The target is a bacterial Type I restriction enzyme R protein N-terminal domain-containing protein.

Target sequence: MEIQKLNTDIPFDIIAQDKSGTTILLVEVKARHLAGKQHKDWFIEKVKSYLQAANTEIPFAMLVDFEDIQIFRCDGTDLSEPVSYIKTAPVLSHYETRYGEIRIFHHYLEGLVEAWLSDLAYHWKSQTPPASQQLAEVGLLQQIEDGTTYSGIALSGETVY

Starting minibinder: LIEELLEVYKEYKKRLSDEYIKEYLKKNYGDESPETLEEYKKEIKQNLLNEMKLMFKIVIKKEQ

Computed backbone of the complex, before any changes:
Amino acid sequence: MEIQKLNTDIPFDIIAQDKSGTTILLVEVKARHLAGKQHKDWFIEKVKSYLQAANTEIPFAMLVDFEDIQIFRCDGTDLSEPVSYIKTAPVLSHYETRYGEIRIFHHYLEGLVEAWLSDLAYHWKSQTPPASQQLAEVGLLQQIEDGTTYSGIALSGETVY
Amino acid sequence: LIEELLEVYKEYKKRLSDEYIKEYLKKNYGDESPETLEEYKKEIKQNLLNEMKLMFKIVIKKEQ
């Protein structure tokens, strides 16, 4: 049984680890429609700062808002433009059929993203979860498979809703 | 399995409390009208209940 060992030093909403327990994905979730590139640039700088401060290399980062899932490949501590853009609604509606019809606060959006990532990792709901091909094309699917995810329950008691 | 489910329940019981939701709304939506805040309270509770159901399913399947 794999023991959760995350602490409050990881300032992201969700992380994913591969089957060896190595962190391979940092996820930030924003319960809003992000407008313009300002939030993307903010996220890129947040990831760079964390990787530099932790003196670590993590291959992927992901920014999720109500409309888009943006996937970044990290080269060392550097990243720039997303390597994949995925529409959020087709993905998350698989786990909440009223997506786009109900108000979703930050914690629930985070929970839906974790539900999706967990499905990619060990198929708790689907043999082929939404966007599996897009994640395979950038190499992320292969690293998530048989891994684990950690969210606000495991990372911190304080979350922004 | 039972231990993981109890941890999920304990966390969501905390988040479903009036104290937790009131503080969340004050922090994030403090400028809204009382009528809007009452609506958001209902919606947050529904979000949390749906989220807890998802987390139970995930934990149960992972432990199989």
């Amino acid at each position: 049984m794999e023991i959760q060992k995350l602490n409050t030093d990881i300032p992201f909403d969700i992380i994913a680890q591969d089957k060896s327990g190595t962190t391979i994905l940092l996820v930030e979730v924003k319960a809003r429609h992000l407008a313009g590139k300002q939030h993307k640039d903010w996220f890129i700088e947040k990831v760079k700062s964390y990787l530099q401060a932790a003196n670590t290399e993590i291959p992927f980062a992901m920014l999720v808002d109500f409309e888009d899932i943006q996937i970044f490949r990290c080269d060392g501590t550097d990243l720039s433009e997303p390597v994949s853009y995925i529409k959020t609604a087709p993905v998350l509606s698989h786990y909440e059929t009223r997506y786009g019809e109900i108000r979703i606060f930050h914690h629930y959006l985070e929970g839906l993203v974790e539900a999706w990532l967990s499905d990619l990792a060990y198929h708790w709901k689907s043999q082929t979860p939404p966007a599996s091909q897009q994640l395979a094309e950038v190499g992320l699917l292969q690293q998530i498979e048989d891994g684990t995810t950690y969210s606000g329950i495991a990372l911190s008691g304080e979350t922004v809703y | 399995l039972i231990e993981e489910l109890l941890e999920v329940y304990k966390e969501y019981k905390k988040r479903l409390s009036d104290e937790y939701i009131k503080e969340y709304l004050k922090k994030n939506y403090g400028d809204e009208s009382p009528e809007t805040l009452e609506e958001y309270k209902k919606e947050i509770k529904q979000n949390l209940l749906n989220e807890m159901k998802l987390m139970f399913k995930i934990v149960i399947k992972k432990e199989q």

All structures and binding outcomes here are computed predictions, not measurements.

The first step edits the binder's third helix: N to Q at position 47, K to R at 57 and I to M at 58. N47 hydrogen-bonds to the backbone of target R103 and F105 and touches Y108, K57 lies on target W124, and I58 meets target A115, S118, Y122 and W124. Predicted binding is improved, and this design becomes the parent. In a shifted pose, Q47 keeps the same bonds, R57 stays on W124 despite nearing the positive K125, and M58 trades packing on Y122 for a backbone hydrogen bond. These similar side chains may simply fit better, though none is tested alone.

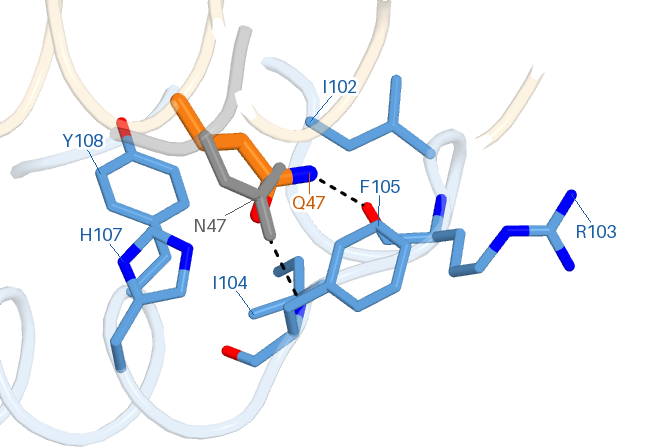
N to Q at 47 beside target R103, F105 and Y108, with the old side chain gray, the new one orange and the target blue. Each close-up shows one of several predicted models, with close polar atoms joined by dashes; the description keeps to bonds found in a majority of the models.

Step two changes R to L at 15, Y to W at 24 and E to Q at 51. R15, in the first helix, rests on target I153; Y24, in the second, grazes target F105 to H107; and E51, in the third, hydrogen-bonds to target H107. Predicted binding is greatly reduced. W24 finds R103 and F105, but the binder shifts and Q51 loses the H107 bond, which may need a carboxylate.

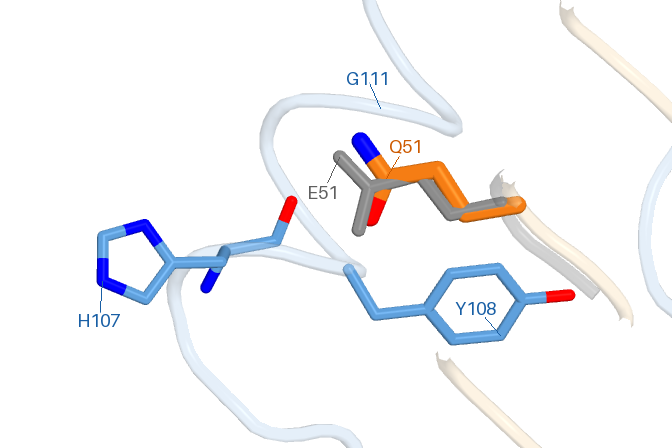
E to Q at 51, with target H107, Y108 and G111.

Step three changes E to R at both 4 and 7, which have no steady contacts, and R to Q at 15, on target I153. The result is sharply reduced predicted binding. R4 forms a salt bridge with target E114, but the first helix moves onto H107 while binder L48 leaves it. The new ion pair apparently cannot offset that rearrangement.

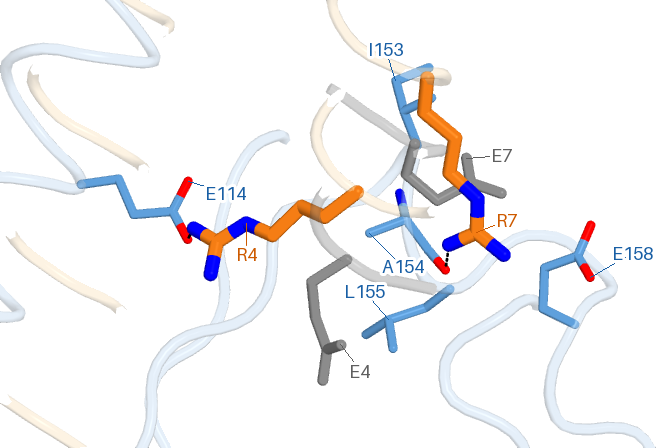
E to R at 4 and 7 near target E114 and I153, with the old binder laid onto the new pose.

Step four combines K to R at 14, R to M at 15 and E to Q at 51. K14 has no regular partner, R15 touches target I153, and E51 bonds to target H107. Predicted binding is much reduced. M15 moves to target F105, binder Y29 leaves it, and Q51 again lacks the H107 bond. Either disruption could contribute.

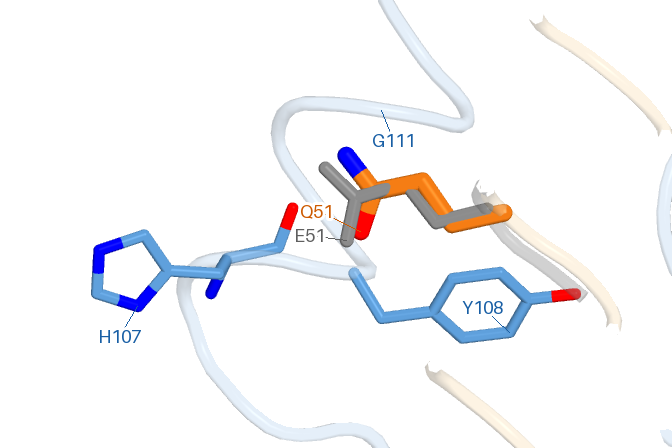
E to Q at 51 beside target H107 and Y108.

Step five, in the third helix, makes E to Q at 39, Y to V at 40 and Q to G at 47. E39 brushes target R103, Y40 covers R103 and F105, and Q47 bonds to their backbone. Predicted binding is severely reduced, and the binder cannot be placed reliably. The smaller residues probably remove both packing and hydrogen bonds, and glycine may also weaken the helix.

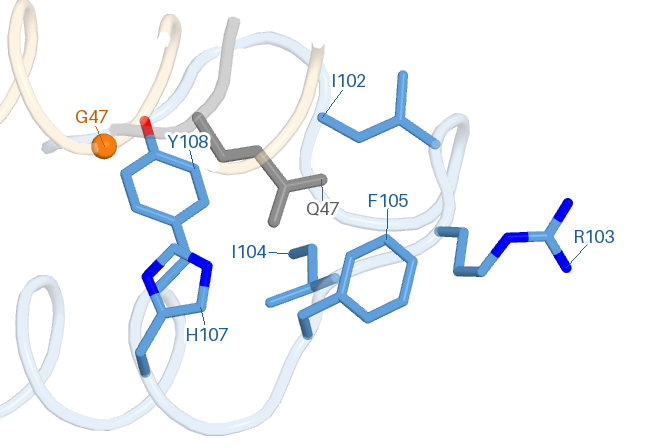
Q to G at 47, laid onto the parent's pose by target R103, F105 and Y108.

Step six pairs K to R at 14 and R to M at 15 with S to T at loop position 17. Only R15 has a steady partner, target I153. Again, predicted binding is greatly reduced. M15 reaches target F105 and the first helix settles on H107, much as in step four. Since E51 is intact here, that earlier loss cannot be pinned on position 51 alone.

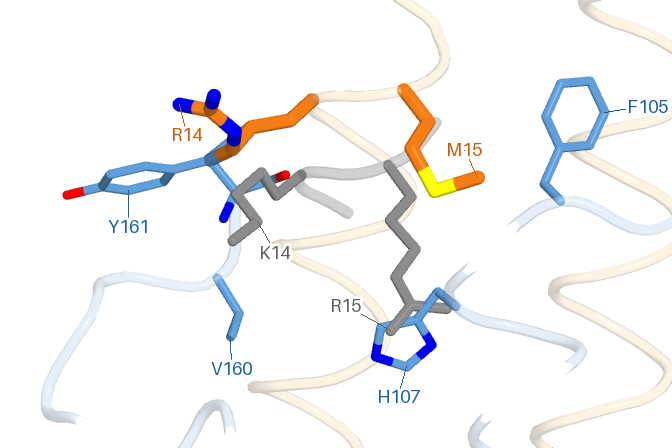
R to M at 15 and K to R at 14 near target F105 and H107, with the old binder laid onto the new pose.

Step seven brings E to W at 11, Y to F at 29 and Q to W at 47. E11 skims target I153, Y29 reaches F105 from a loop, and Q47 bonds to the target backbone. Predicted binding is reduced by a wide margin. W11 packs on I153 and F29 stays on F105, but W47 retains only the bond to R103. A bulky ring seems a poor substitute for an amide that can both donate and accept.

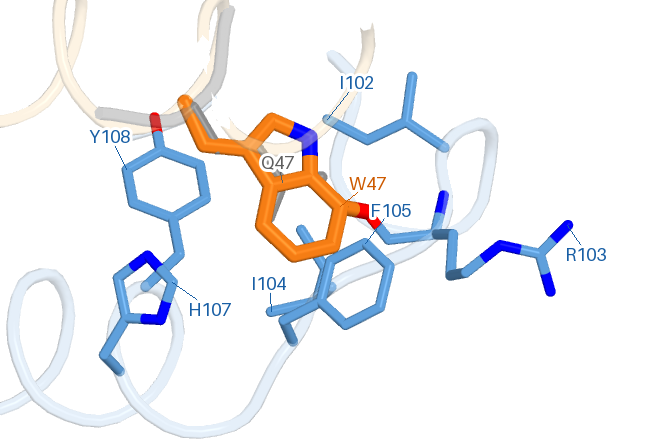
Q to W at 47, with target R103, F105 and Y108.

In step eight the edits are E to Y at 7, E to Y at 51 and K to S at 61. E7 is free, E51 bonds to target H107, and K61 spans target Y122 to W124. They leave predicted binding heavily reduced. Y7 gains I153 and A154, Y51 bonds to E114 instead of H107, and S61 reaches only W124. The added aromatic packing seems not to replace what is lost.

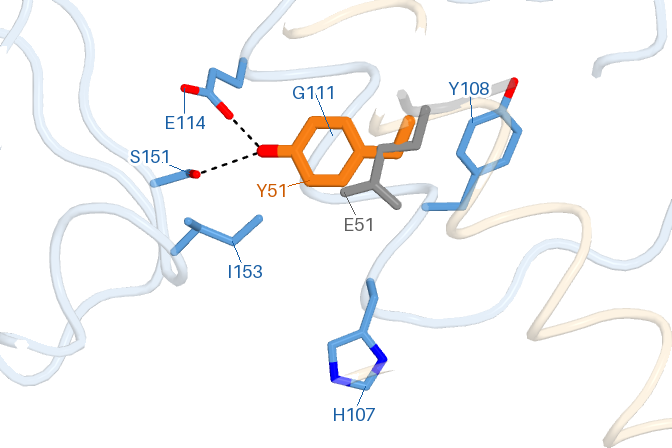
E to Y at 51 among target H107, E114 and I153.

Step nine makes R to L at 15, Y to W at 24 and, in the third helix, Q to E at 46. R15 sits on target I153, Y24 lightly contacts F105 to H107, and Q46 has no steady partner. Predicted binding is improved, making this the new parent. E46 forms a salt bridge with target R98. L15 packs on H107 and Y161, bonding to the latter through backbone, and W24 covers F105, V160 and Y161. Binder I21, I44 and L48 also close around Y161. Step two had the same L15 and W24, so the difference lies in adding E46, keeping E51, or both.

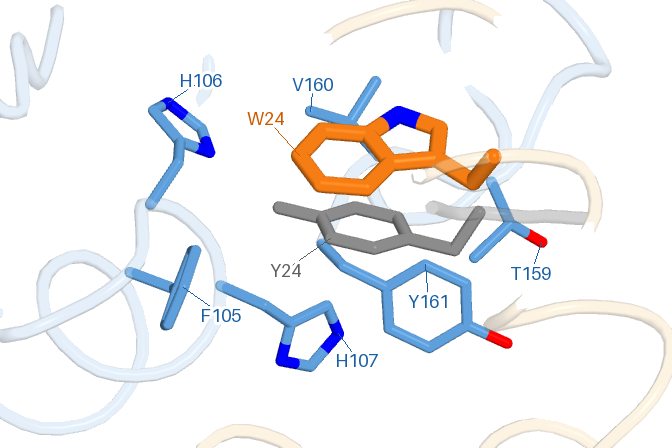
Y to W at 24, with target F105, V160 and Y161.

Step ten changes E to A at 11, Y to L at 40 and E to R at 51. E11 is now free, Y40 lies on target R103 and F105, and E51 bonds to H107. Predicted binding is reduced. L40 keeps its partners and R51 gains salt bridges to target E110 and E114, but the pose shifts and binder L15 and I21 lose their hold around Y161. That cost likely outweighs the charge pairing.

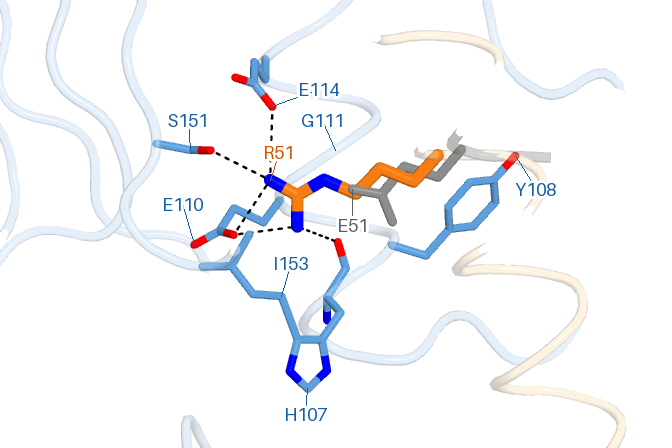
E to R at 51 near target H107, E110 and E114.

Step eleven makes Y to F at 29, L to W at 54 and M to Q at 55. Y29 touches target F105, while in the third helix L54 meets W124 and M55 grazes G111 and E114. This set gives reduced predicted binding. W54 adds target Y108, G111, L112 and A115, yet the L15 backbone bond and I21 packing at Y161 disappear. Extra bulk here may disturb the fit farther away.

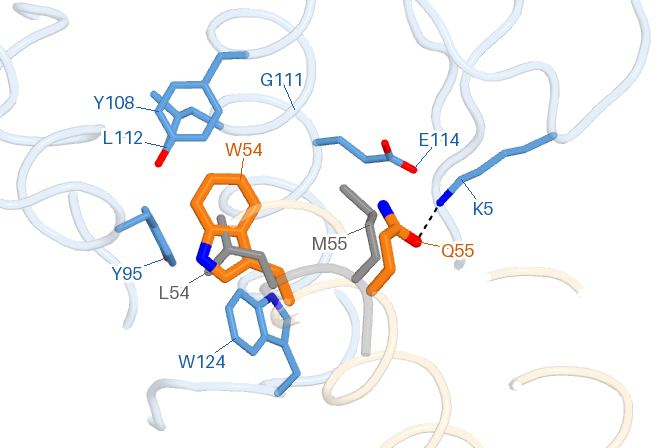
L to W at 54 and M to Q at 55, with target Y108, L112, E114 and W124.

Step twelve has E to D at 11, E to R at 39 and E to Y at 51. E11 lacks a partner, E39 brushes target R103, and E51 bonds to H107. Predicted binding is strongly reduced. R39 puts like charge beside R103, Y51 again turns to target E114, and the grip on V160 and Y161 loosens. Repulsion and the shifted pose are both plausible causes.

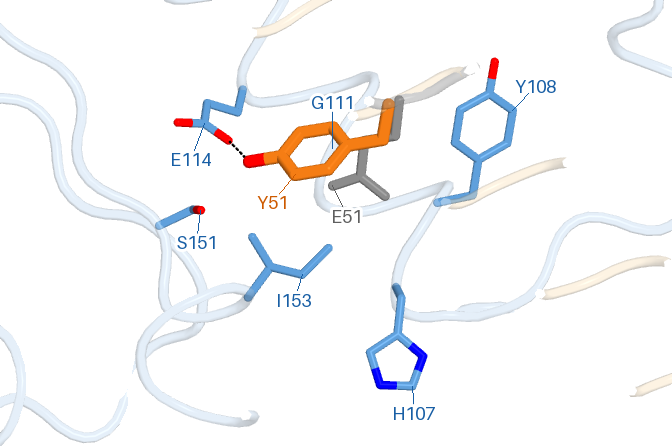
E to Y at 51 beside target H107, G111 and E114.

Step thirteen changes I to L at 21, Q to E at 47 and R to G at 57. These residues contact target Y161, the R103 and F105 backbone, and W124, respectively. Predicted binding is drastically reduced, with no dependable pose. Glutamate cannot donate a hydrogen bond as glutamine does, and glycine has no side chain to offer W124, so both are suspects.

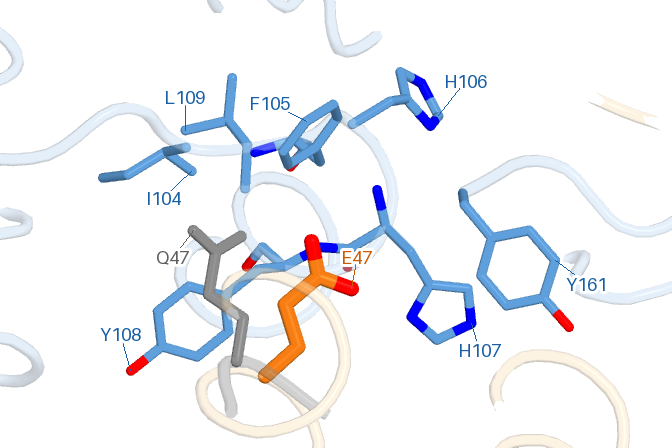
Q to E at 47, laid onto the parent's pose near target F105, H107 and Y108.

Step fourteen makes L to F at 15, E to Q at 46 and R to H at 57. L15 packs on target H107 and Y161, E46 pairs with R98, and R57 rests on W124. Predicted binding is far reduced. F15 keeps Y161 but swaps H107 for T159, H57 stays on W124, and Q46 loses the salt bridge. This supports a role for E46 without isolating it.

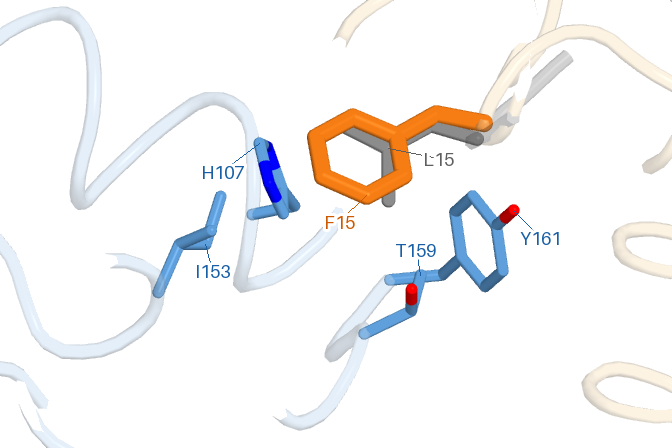
L to F at 15 among target H107, T159 and Y161.

Step fifteen combines Y to H at 12, E to D at 46 and Q to M at 47. Y12 grazes target H107, E46 pairs with R98, and Q47 bonds to the target backbone. With these, predicted binding is greatly reduced and the placement is uncertain. Methionine lacks the amide, and aspartate may be too short for R98, though no contacts are available to confirm either explanation.

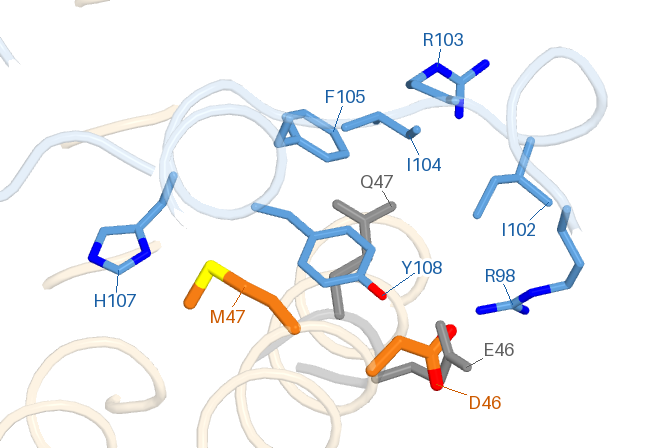
Q to M at 47 and E to D at 46, laid onto the parent's pose by target R98, R103 and F105.

Step sixteen makes Y to L at 40, E to D at 51 and R to M at 57. Y40 covers target R103 and F105, E51 bonds to H107, and R57 lies on W124. Predicted binding is sharply reduced. All of these contacts survive, but the pose shifts and contacts at V160 and Y161 are lost. Perhaps the shorter D51 has to draw the binder out of position to reach H107.

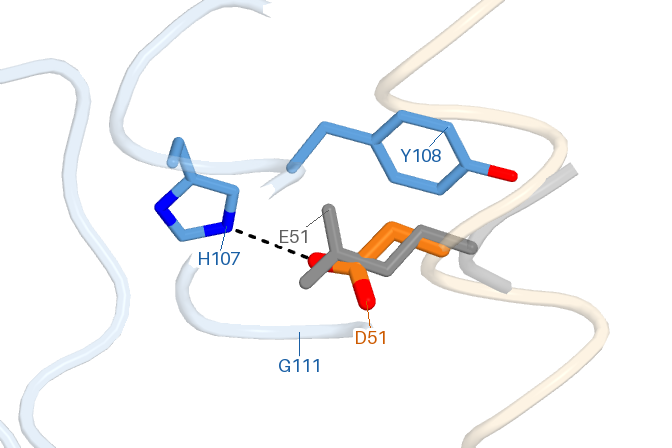
E to D at 51, with target H107, Y108 and G111.

Step seventeen changes L to R at 15, I to V at 21 and Q to H at 47. L15 and I21 flank target Y161, and Q47 bonds to the R103 and F105 backbone. The outcome is much reduced predicted binding. R15 and V21 both leave Y161, and H47 touches I102 and Y108 without the backbone bonds. Weakening both sites together probably explains the loss.

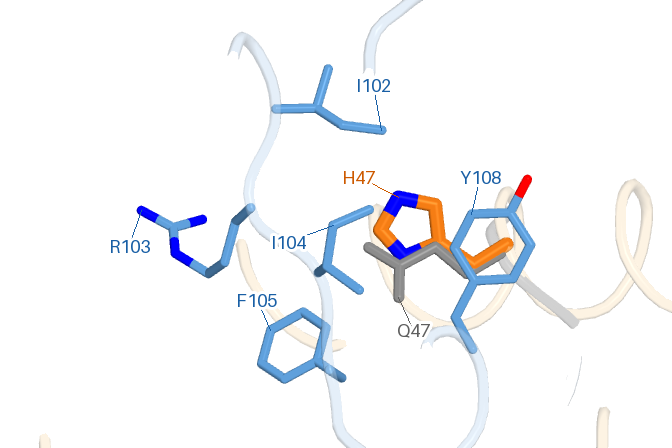
Q to H at 47 beside target I102, F105 and Y108.

The best design comes from step nine and includes the edits of step one. Its modelled interface is confident, and its predicted binding is greatly improved over the start.

Final minibinder: LIEELLEVYKEYKKLLSDEYIKEWLKKNYGDESPETLEEYKKEIKEQLLNEMKLMFRMVIKKEQ

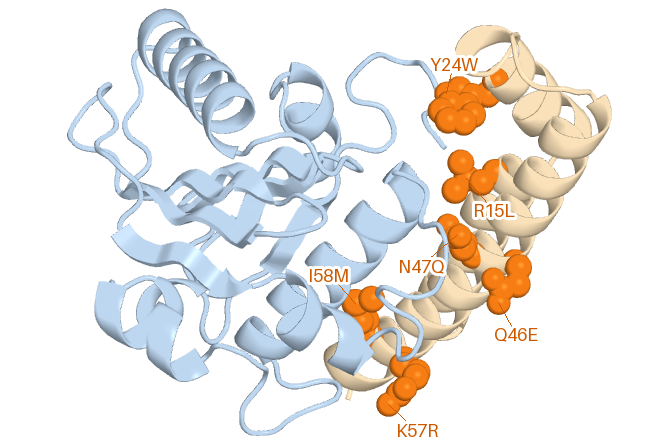
The final complex, with the target pale blue, the binder pale orange and the changed side chains as orange spheres.

Because edits always came in groups, individual preferences remain inferences. The predictions favor an amide at binder position 47, as in Q47, for the backbone of target R103 and F105, and glutamate at 51 for target H107. Every set that replaced Q47 or E51 reduced predicted binding. They also favor acidic E46 and E43 opposite target R98 and R103, aromatic Y29 and Y40 on target F105, and a hydrophobic cluster of L15, I21, W24, I44 and L48 around target Y161. Farther along the third helix, L54 and the long side chains R57, M58 and K61 cover target W124. The predictions argue against positive charge beside target R103, glycine at contact positions in that helix, and new rings or salt bridges that come at the expense of the H107 bond or the Y161 cluster.